The starting design is a three-helix minibinder of 64 residues, set against a cupin type-2 domain-containing protein.

Target sequence: MYNEGIHLREGIFVSKFMVPPNHINFKAKKLFGEMGKIIDGAIAYIDLNGGGPTELHTHEHNHLFIVTKGEAKVLLADKEVIIRKDEAFLVEGKIPHSVWNNQDEETVMIGISIK

Starting design: MTEEQKNDVQALNASLRVLGKAGGVTPEEIKKFAEELIEENKDDPELVESLKKMFKSVLKAISQ

Co-folded model of the target and the binder:
């Protein structure tokens, strides 16, 4: 991604949707850039059987997931965490994880990267 | 407002409430973001009014 923090603060309602690497049926766009402890935040639309990444990675920053419509399932090592509408879950970035639509309709989720 | 715009505003609302209550962002940072976002979208009066209402509600909720 070539964008700097200035580009991430530019008109969120005109931001382009993208598919993150190794995600399927999953599109996201930026809602905000750097703000306090926040690196960025994005809204994601996860269609039927959608999710990712299929190739797990780790990183230094943490992820806060918030579901605003539907239901998501976070896979962590040997456990699953279900995030229902209006619920939030913080994933430590050093823990390998993936997130998947847990229902037969579109799920809308916010992903926030936190220092 | 389009359905996408409504979803975006709802997502901002949810994000800012969680972050503001947890101390991840301050009211001042939220106000600055609000001013920038409203200015960027000033040619869309319906969206601007929705944003103003949302930011006021968030700031009230986190300042209790």

Binder helix 1 lies across the target's strands, with acidic side chains near target K29 and nonpolar ones along a surface that includes target F32, I43 and I112. The following loop meets target K37, while helices 2 and 3 rest against target F13. Structures and outcomes alike are computed here, and none comes from a laboratory measurement.

Problem: Would E to K at position 40, in helix 2, be worth keeping for binding?

Solution: Yes, predicted binding improves. Binder E40 only grazes target R9, G11 and I12, whereas lysine settles against G11. Removing a negative charge near target E10 may help. This variant becomes the working design.

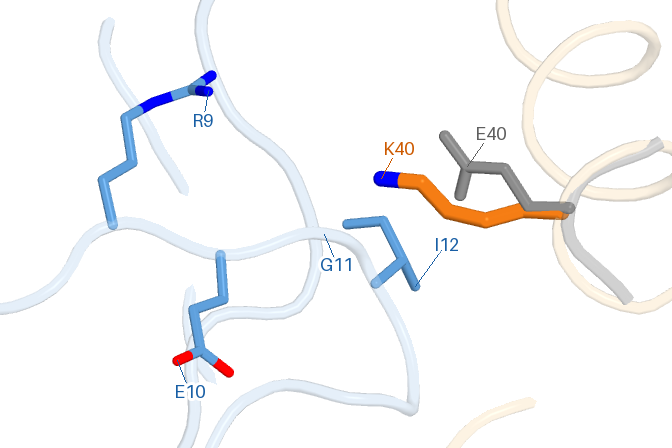
E to K at position 40, with the old side chain gray, the new one orange and target R9, E10, G11 and I12 blue. Each close-up shows one of several predicted models, with close polar atoms joined by dashes; a bond that most other predictions lack is treated as absent in the text.

Problem: Is the variant with A to L at position 11, in helix 1, worse at binding than the working design?

Solution: Yes, it is predicted to be far worse. Binder A11 fits against target I43 and I110, and with leucine the binder cannot be placed reliably. The larger side chain probably lacks room.

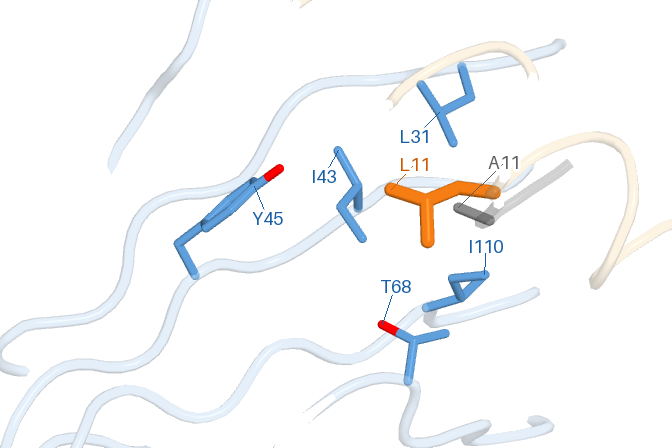
A to L at position 11, near target I43 and I110.

Problem: Might L to Q at position 16, in helix 1, be expected to weaken binding?

Solution: Yes, much poorer binding is expected. Binder L16 leans on target M35, while the glutamine variant has no dependable bound arrangement. A polar amide likely suits this greasy patch poorly.

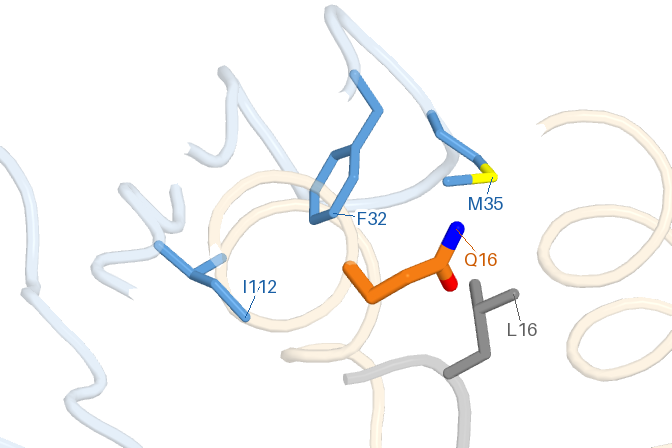
L to Q at position 16, overlaid on the earlier design's pose, near target F32 and M35.

Problem: Would D to T at position 8 and S to I at position 15, both in helix 1, be worth adopting?

Solution: No, predicted binding falls sharply. Binder D8 forms a salt bridge with target K29 and touches target F13 and L31, while binder S15 meets target F32. The variant's placement is uncertain, and this pair alone cannot separate lost charge from added bulk.

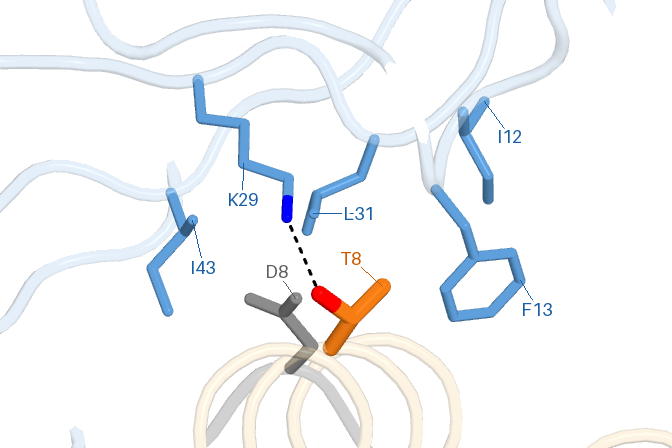
D to T at position 8, near target F13, K29 and L31.

Problem: Does E to W at position 4, early in helix 1, make binding worse?

Solution: Yes, far worse in the prediction. Tryptophan still touches target F17 but cannot make the glutamate's salt bridge to target K29, which plausibly explains part of the drop. Binder K40 also leaves target G11.

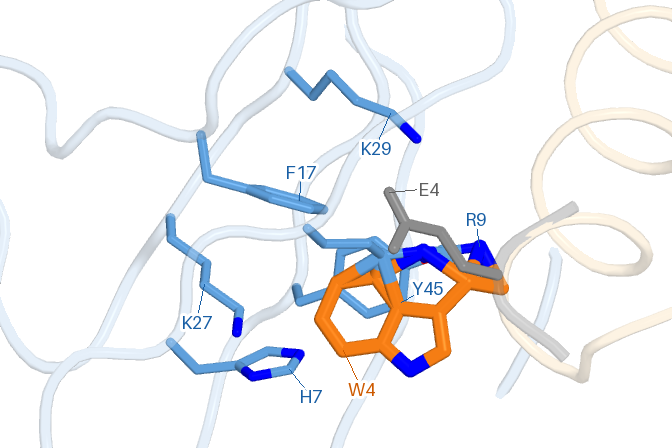
E to W at position 4, near target F17 and K29.

Problem: Might S to I at position 15, on its own, give poorer binding?

Solution: Yes, much poorer binding is expected. Binder S15 sits against target F32, and isoleucine leaves the complex without a trustworthy arrangement, perhaps because its branched side chain crowds the strands. This swap could account for the earlier paired result, leaving the effect of threonine at position 8 unknown.

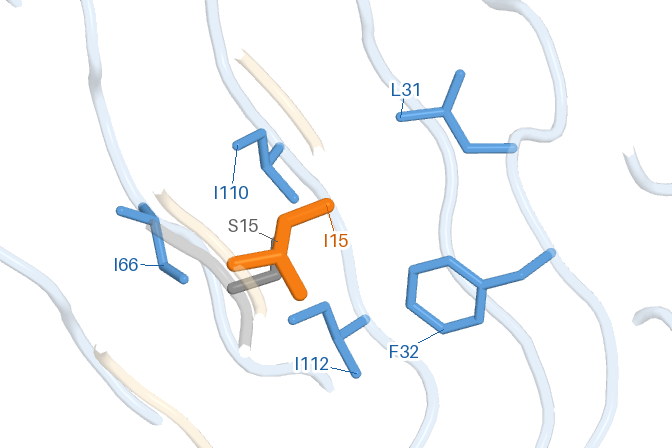
S to I at position 15, near target F32, I66 and I112.

Problem: If Q to F at position 5, in helix 1, were adopted, would it be worth keeping?

Solution: No, computed binding declines steeply. Both side chains merely brush target F13, and binder K40 loses its contact with target G11. These small changes do not explain so large a drop.

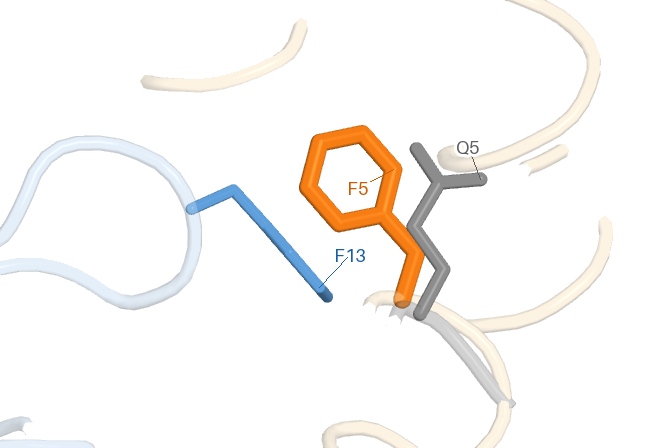
Q to F at position 5, near target F13.

Problem: Is the variant with K to I at position 40 a worse binder than the working design?

Solution: No, they are predicted to be comparable. Isoleucine rests on target R9 instead of G11. Since an uncharged residue serves equally well, the earlier gain may owe more to removing glutamate than to adding lysine. The working design keeps K40.

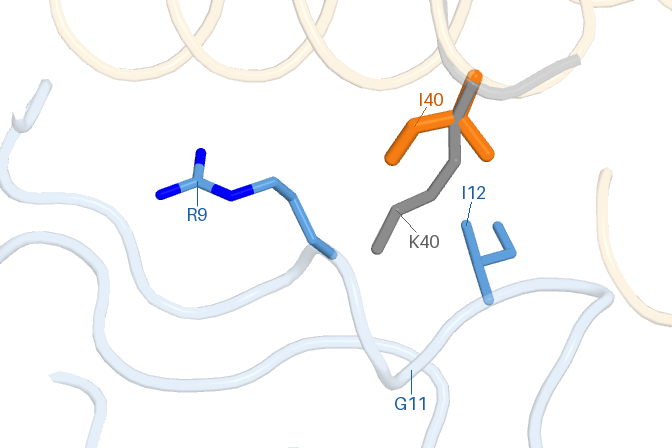
K to I at position 40, near target R9, G11 and I12.

Problem: Might G to Y at position 24, in the loop, with E to Q at position 29, in helix 2, weaken binding?

Solution: No, better binding is expected. Binder Y24 keeps the backbone hydrogen bond to target K37 and adds a ring against target K37, I38 and I114. Binder residue 29 only skims target M35 and G36 in either form. Binder N7, Q10 and L19 gain packing against target Y45, T68 and F32, respectively. The ring offers a plausible explanation, though the pair does not isolate it. Both swaps join the working design.

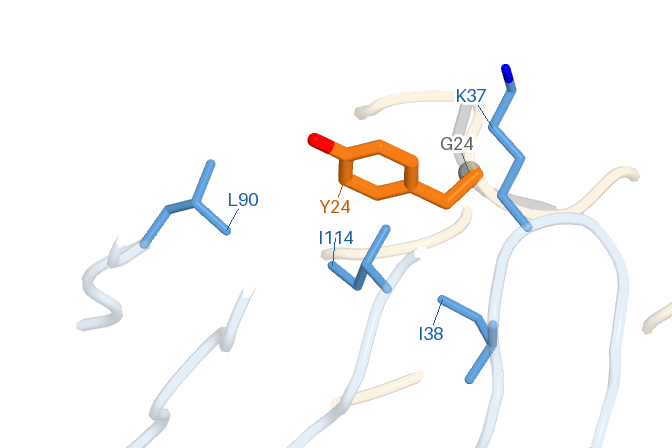
G to Y at position 24, near target K37, I38 and I114.

Problem: Would N to F at position 7 with A to Y at position 14, both in helix 1, be worth keeping?

Solution: No, modelled binding drops greatly. Phenylalanine loses the asparagine's hydrogen bond and close fit to target Y45. Binder A14 hardly reaches the target, whereas tyrosine meets target T68 and hydrogen-bonds to target D86. Other contacts shift, with binder A11 leaving target I43, so the rings may unseat the helix.

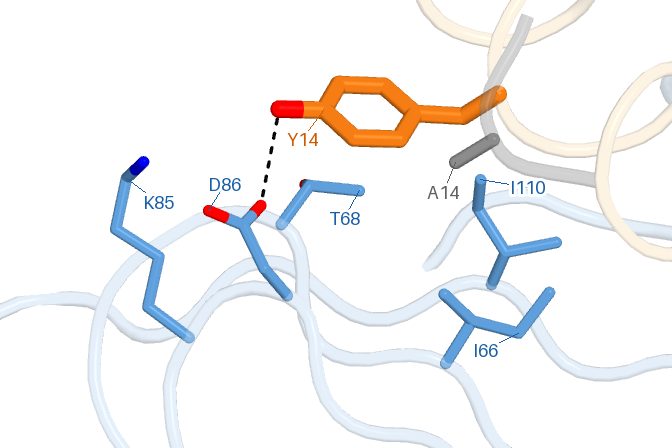
A to Y at position 14, near target I66, T68 and D86.

Problem: Is binding worse with A to M at position 11 and E to M at position 36, in helix 2?

Solution: Yes, it is predicted to be far worse. Binder M11 retains target I43 and I110 and reaches target T68, but binder N7 loses target Y45 and binder E4 leaves target F17. Position 36 makes no lasting contact either way. Crowding at position 11 would fit the leucine result, although the second swap may contribute.

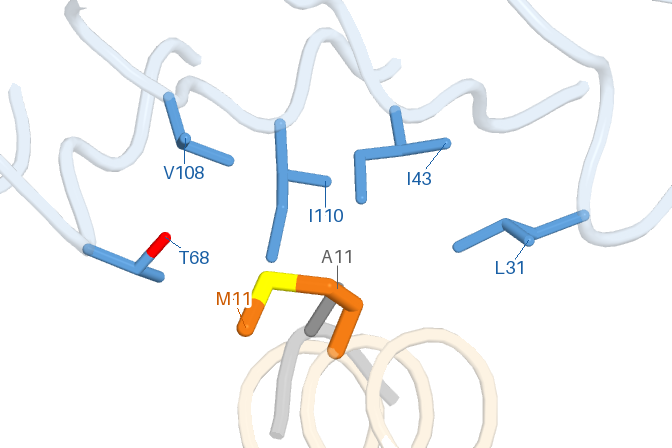
A to M at position 11, near target I43, T68 and I110.

Problem: Might the variant with K to R at position 40 bind more poorly?

Solution: No, similar binding is expected. Binder K40 now only grazes target R9, while arginine hydrogen-bonds to the backbone of target I12. Packing grows around target I12 and F13 but recedes at target Y45, T68 and L31, possibly an even trade. Lysine stays.

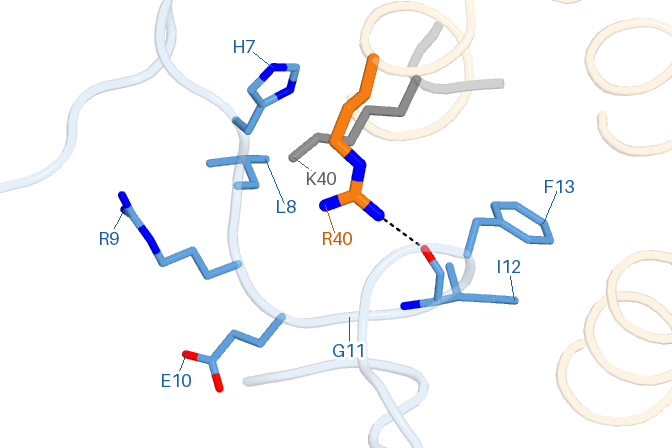
K to R at position 40, near target R9, I12 and F13.

Problem: Would E to K at position 4 together with E to P at position 36 be worth adopting?

Solution: No, predicted binding declines. Binder K4 still touches target F17, but puts a positive charge beside target K29 where there was a salt bridge. Proline makes no steady target contact, yet could strain helix 2. Either swap may be responsible.

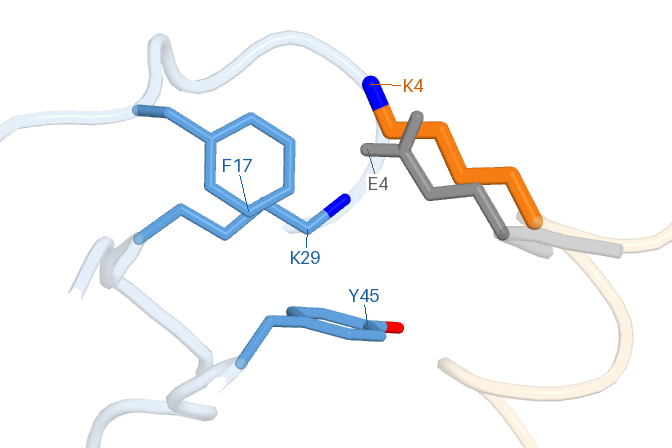
E to K at position 4, near target F17 and K29.

Problem: Is binding worse with D to A at position 8 and Q to Y at position 10, in helix 1?

Solution: Yes, computed binding is far worse. Alanine touches target I12 and F13 but gives up the salt bridge to target K29. Tyrosine keeps the glutamine's contact with target T68 and adds a hydrogen bond to target D86, while binder N7 loses its bond to target Y45. The lost polar links may outweigh the new one, but neither swap is tested alone.

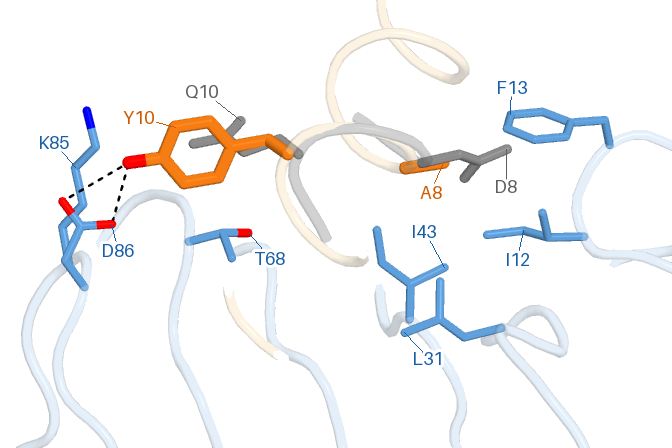
D to A at position 8 and Q to Y at position 10, near target I12, F13, T68 and D86.

Problem: Might L to F at position 16 be expected to weaken binding?

Solution: No, stronger binding is predicted. Leucine contacts target M35, while phenylalanine spans both M35 and F32, and binder Q29 also closes onto that methionine. Together with the glutamine result, this suggests that the patch favors a broad nonpolar side chain. The working design takes F16.

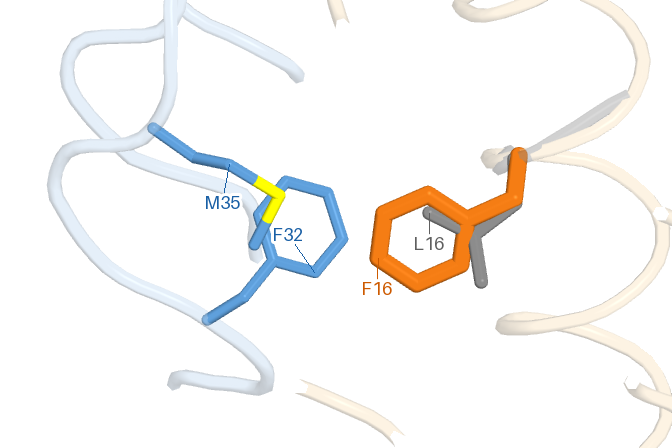
L to F at position 16, near target F32 and M35.

Problem: Would L to K at position 19, late in helix 1, be worth keeping?

Solution: No, predicted binding falls heavily. Binder L19 nestles among target F32, I38 and I112, and no reliable placement emerges with lysine. Burying a charge among these nonpolar residues is probably costly.

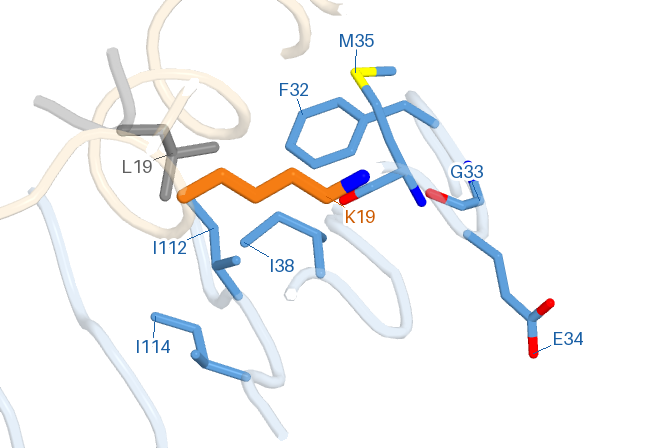
L to K at position 19, overlaid on the earlier design's pose, near target F32, I38 and I112.

Problem: Is the variant with D to E at position 8 worse at binding than the working design?

Solution: No, the two are comparable in the prediction. Both acids pair with target K29 and hydrogen-bond to the backbone of target I12. Glutamate also reaches target G11, L31 and the F13 backbone, without evident benefit, so the shared charge may matter more than length. Binder D8 stays.

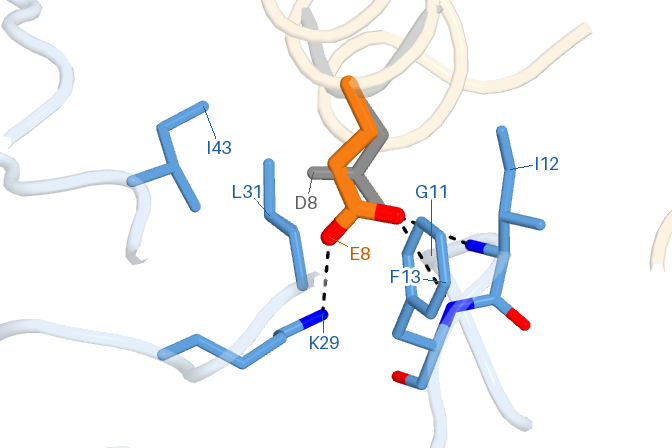
D to E at position 8, near target I12, F13 and K29.

Problem: Might L to A at position 51, in helix 3, give poorer binding?

Solution: No, binding is expected to be similar. Binder L51 scarcely reaches target I12, and alanine has no lasting contact, so there seems to be little to lose. The working design keeps leucine.

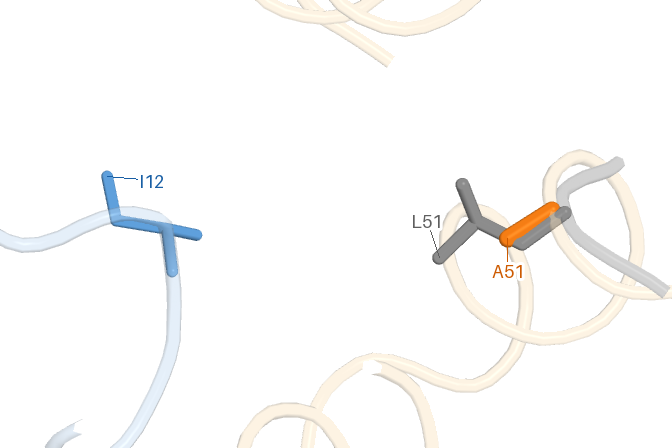
L to A at position 51, near target I12.

Problem: If Q to E at position 29 were adopted, would it be worth keeping?

Solution: Not especially, as predicted binding barely changes. Binder Q29 rests on target M35, whereas glutamate only skims M35 and G36. This neutral reversal suggests that binder Y24 supplies most of the earlier paired gain. Glutamine stays.

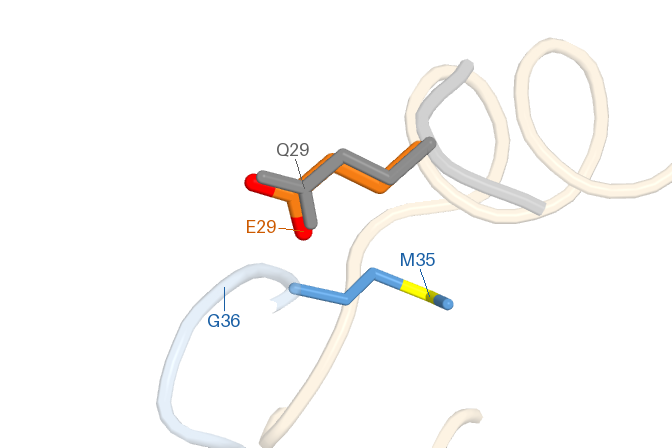
Q to E at position 29, near target M35 and G36.

The best design overall carries E to K at position 40, G to Y at position 24, E to Q at position 29 and L to F at position 16. It is predicted to bind far better than the start, with a confidently modelled interface.

Final design: MTEEQKNDVQALNASFRVLGKAGYVTPEQIKKFAEELIEKNKDDPELVESLKKMFKSVLKAISQ

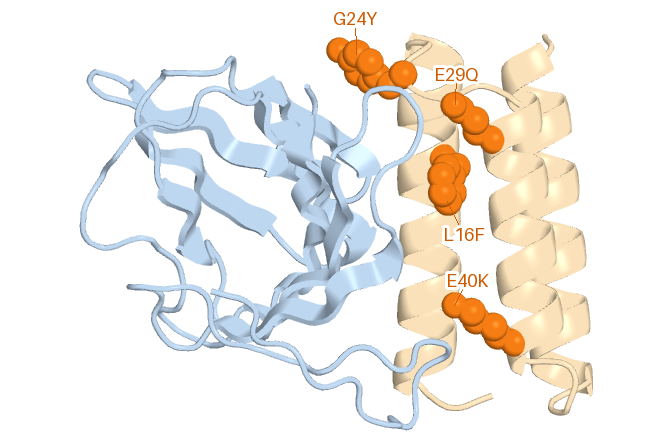
The whole final complex, with the target pale blue, the binder pale orange and side chains that differ from the start as orange spheres.

The predictions favor a binder whose first helix carries most of the interface. At its polar end, they favor acids at positions 4 and 8 to pair with target K29, and probably a hydrogen-bonding residue at position 7 for target Y45. In the middle, positions 11 and 15 do best small. Farther along, the target's nonpolar surface suits phenylalanine at position 16 against target F32 and M35, leucine at position 19 among target F32, I38 and I112, and apparently tyrosine at loop position 24 against target K37, I38 and I114.

Binder positions 29 and 51 tolerate the swaps tried, and position 40 accepts lysine, arginine or isoleucine, with glutamate less favored. The predictions argue against bulk at positions 11 and 15, polar or charged side chains at 16 and 19, phenylalanine at 5, and trading the links to target K29 and Y45 for new contacts elsewhere.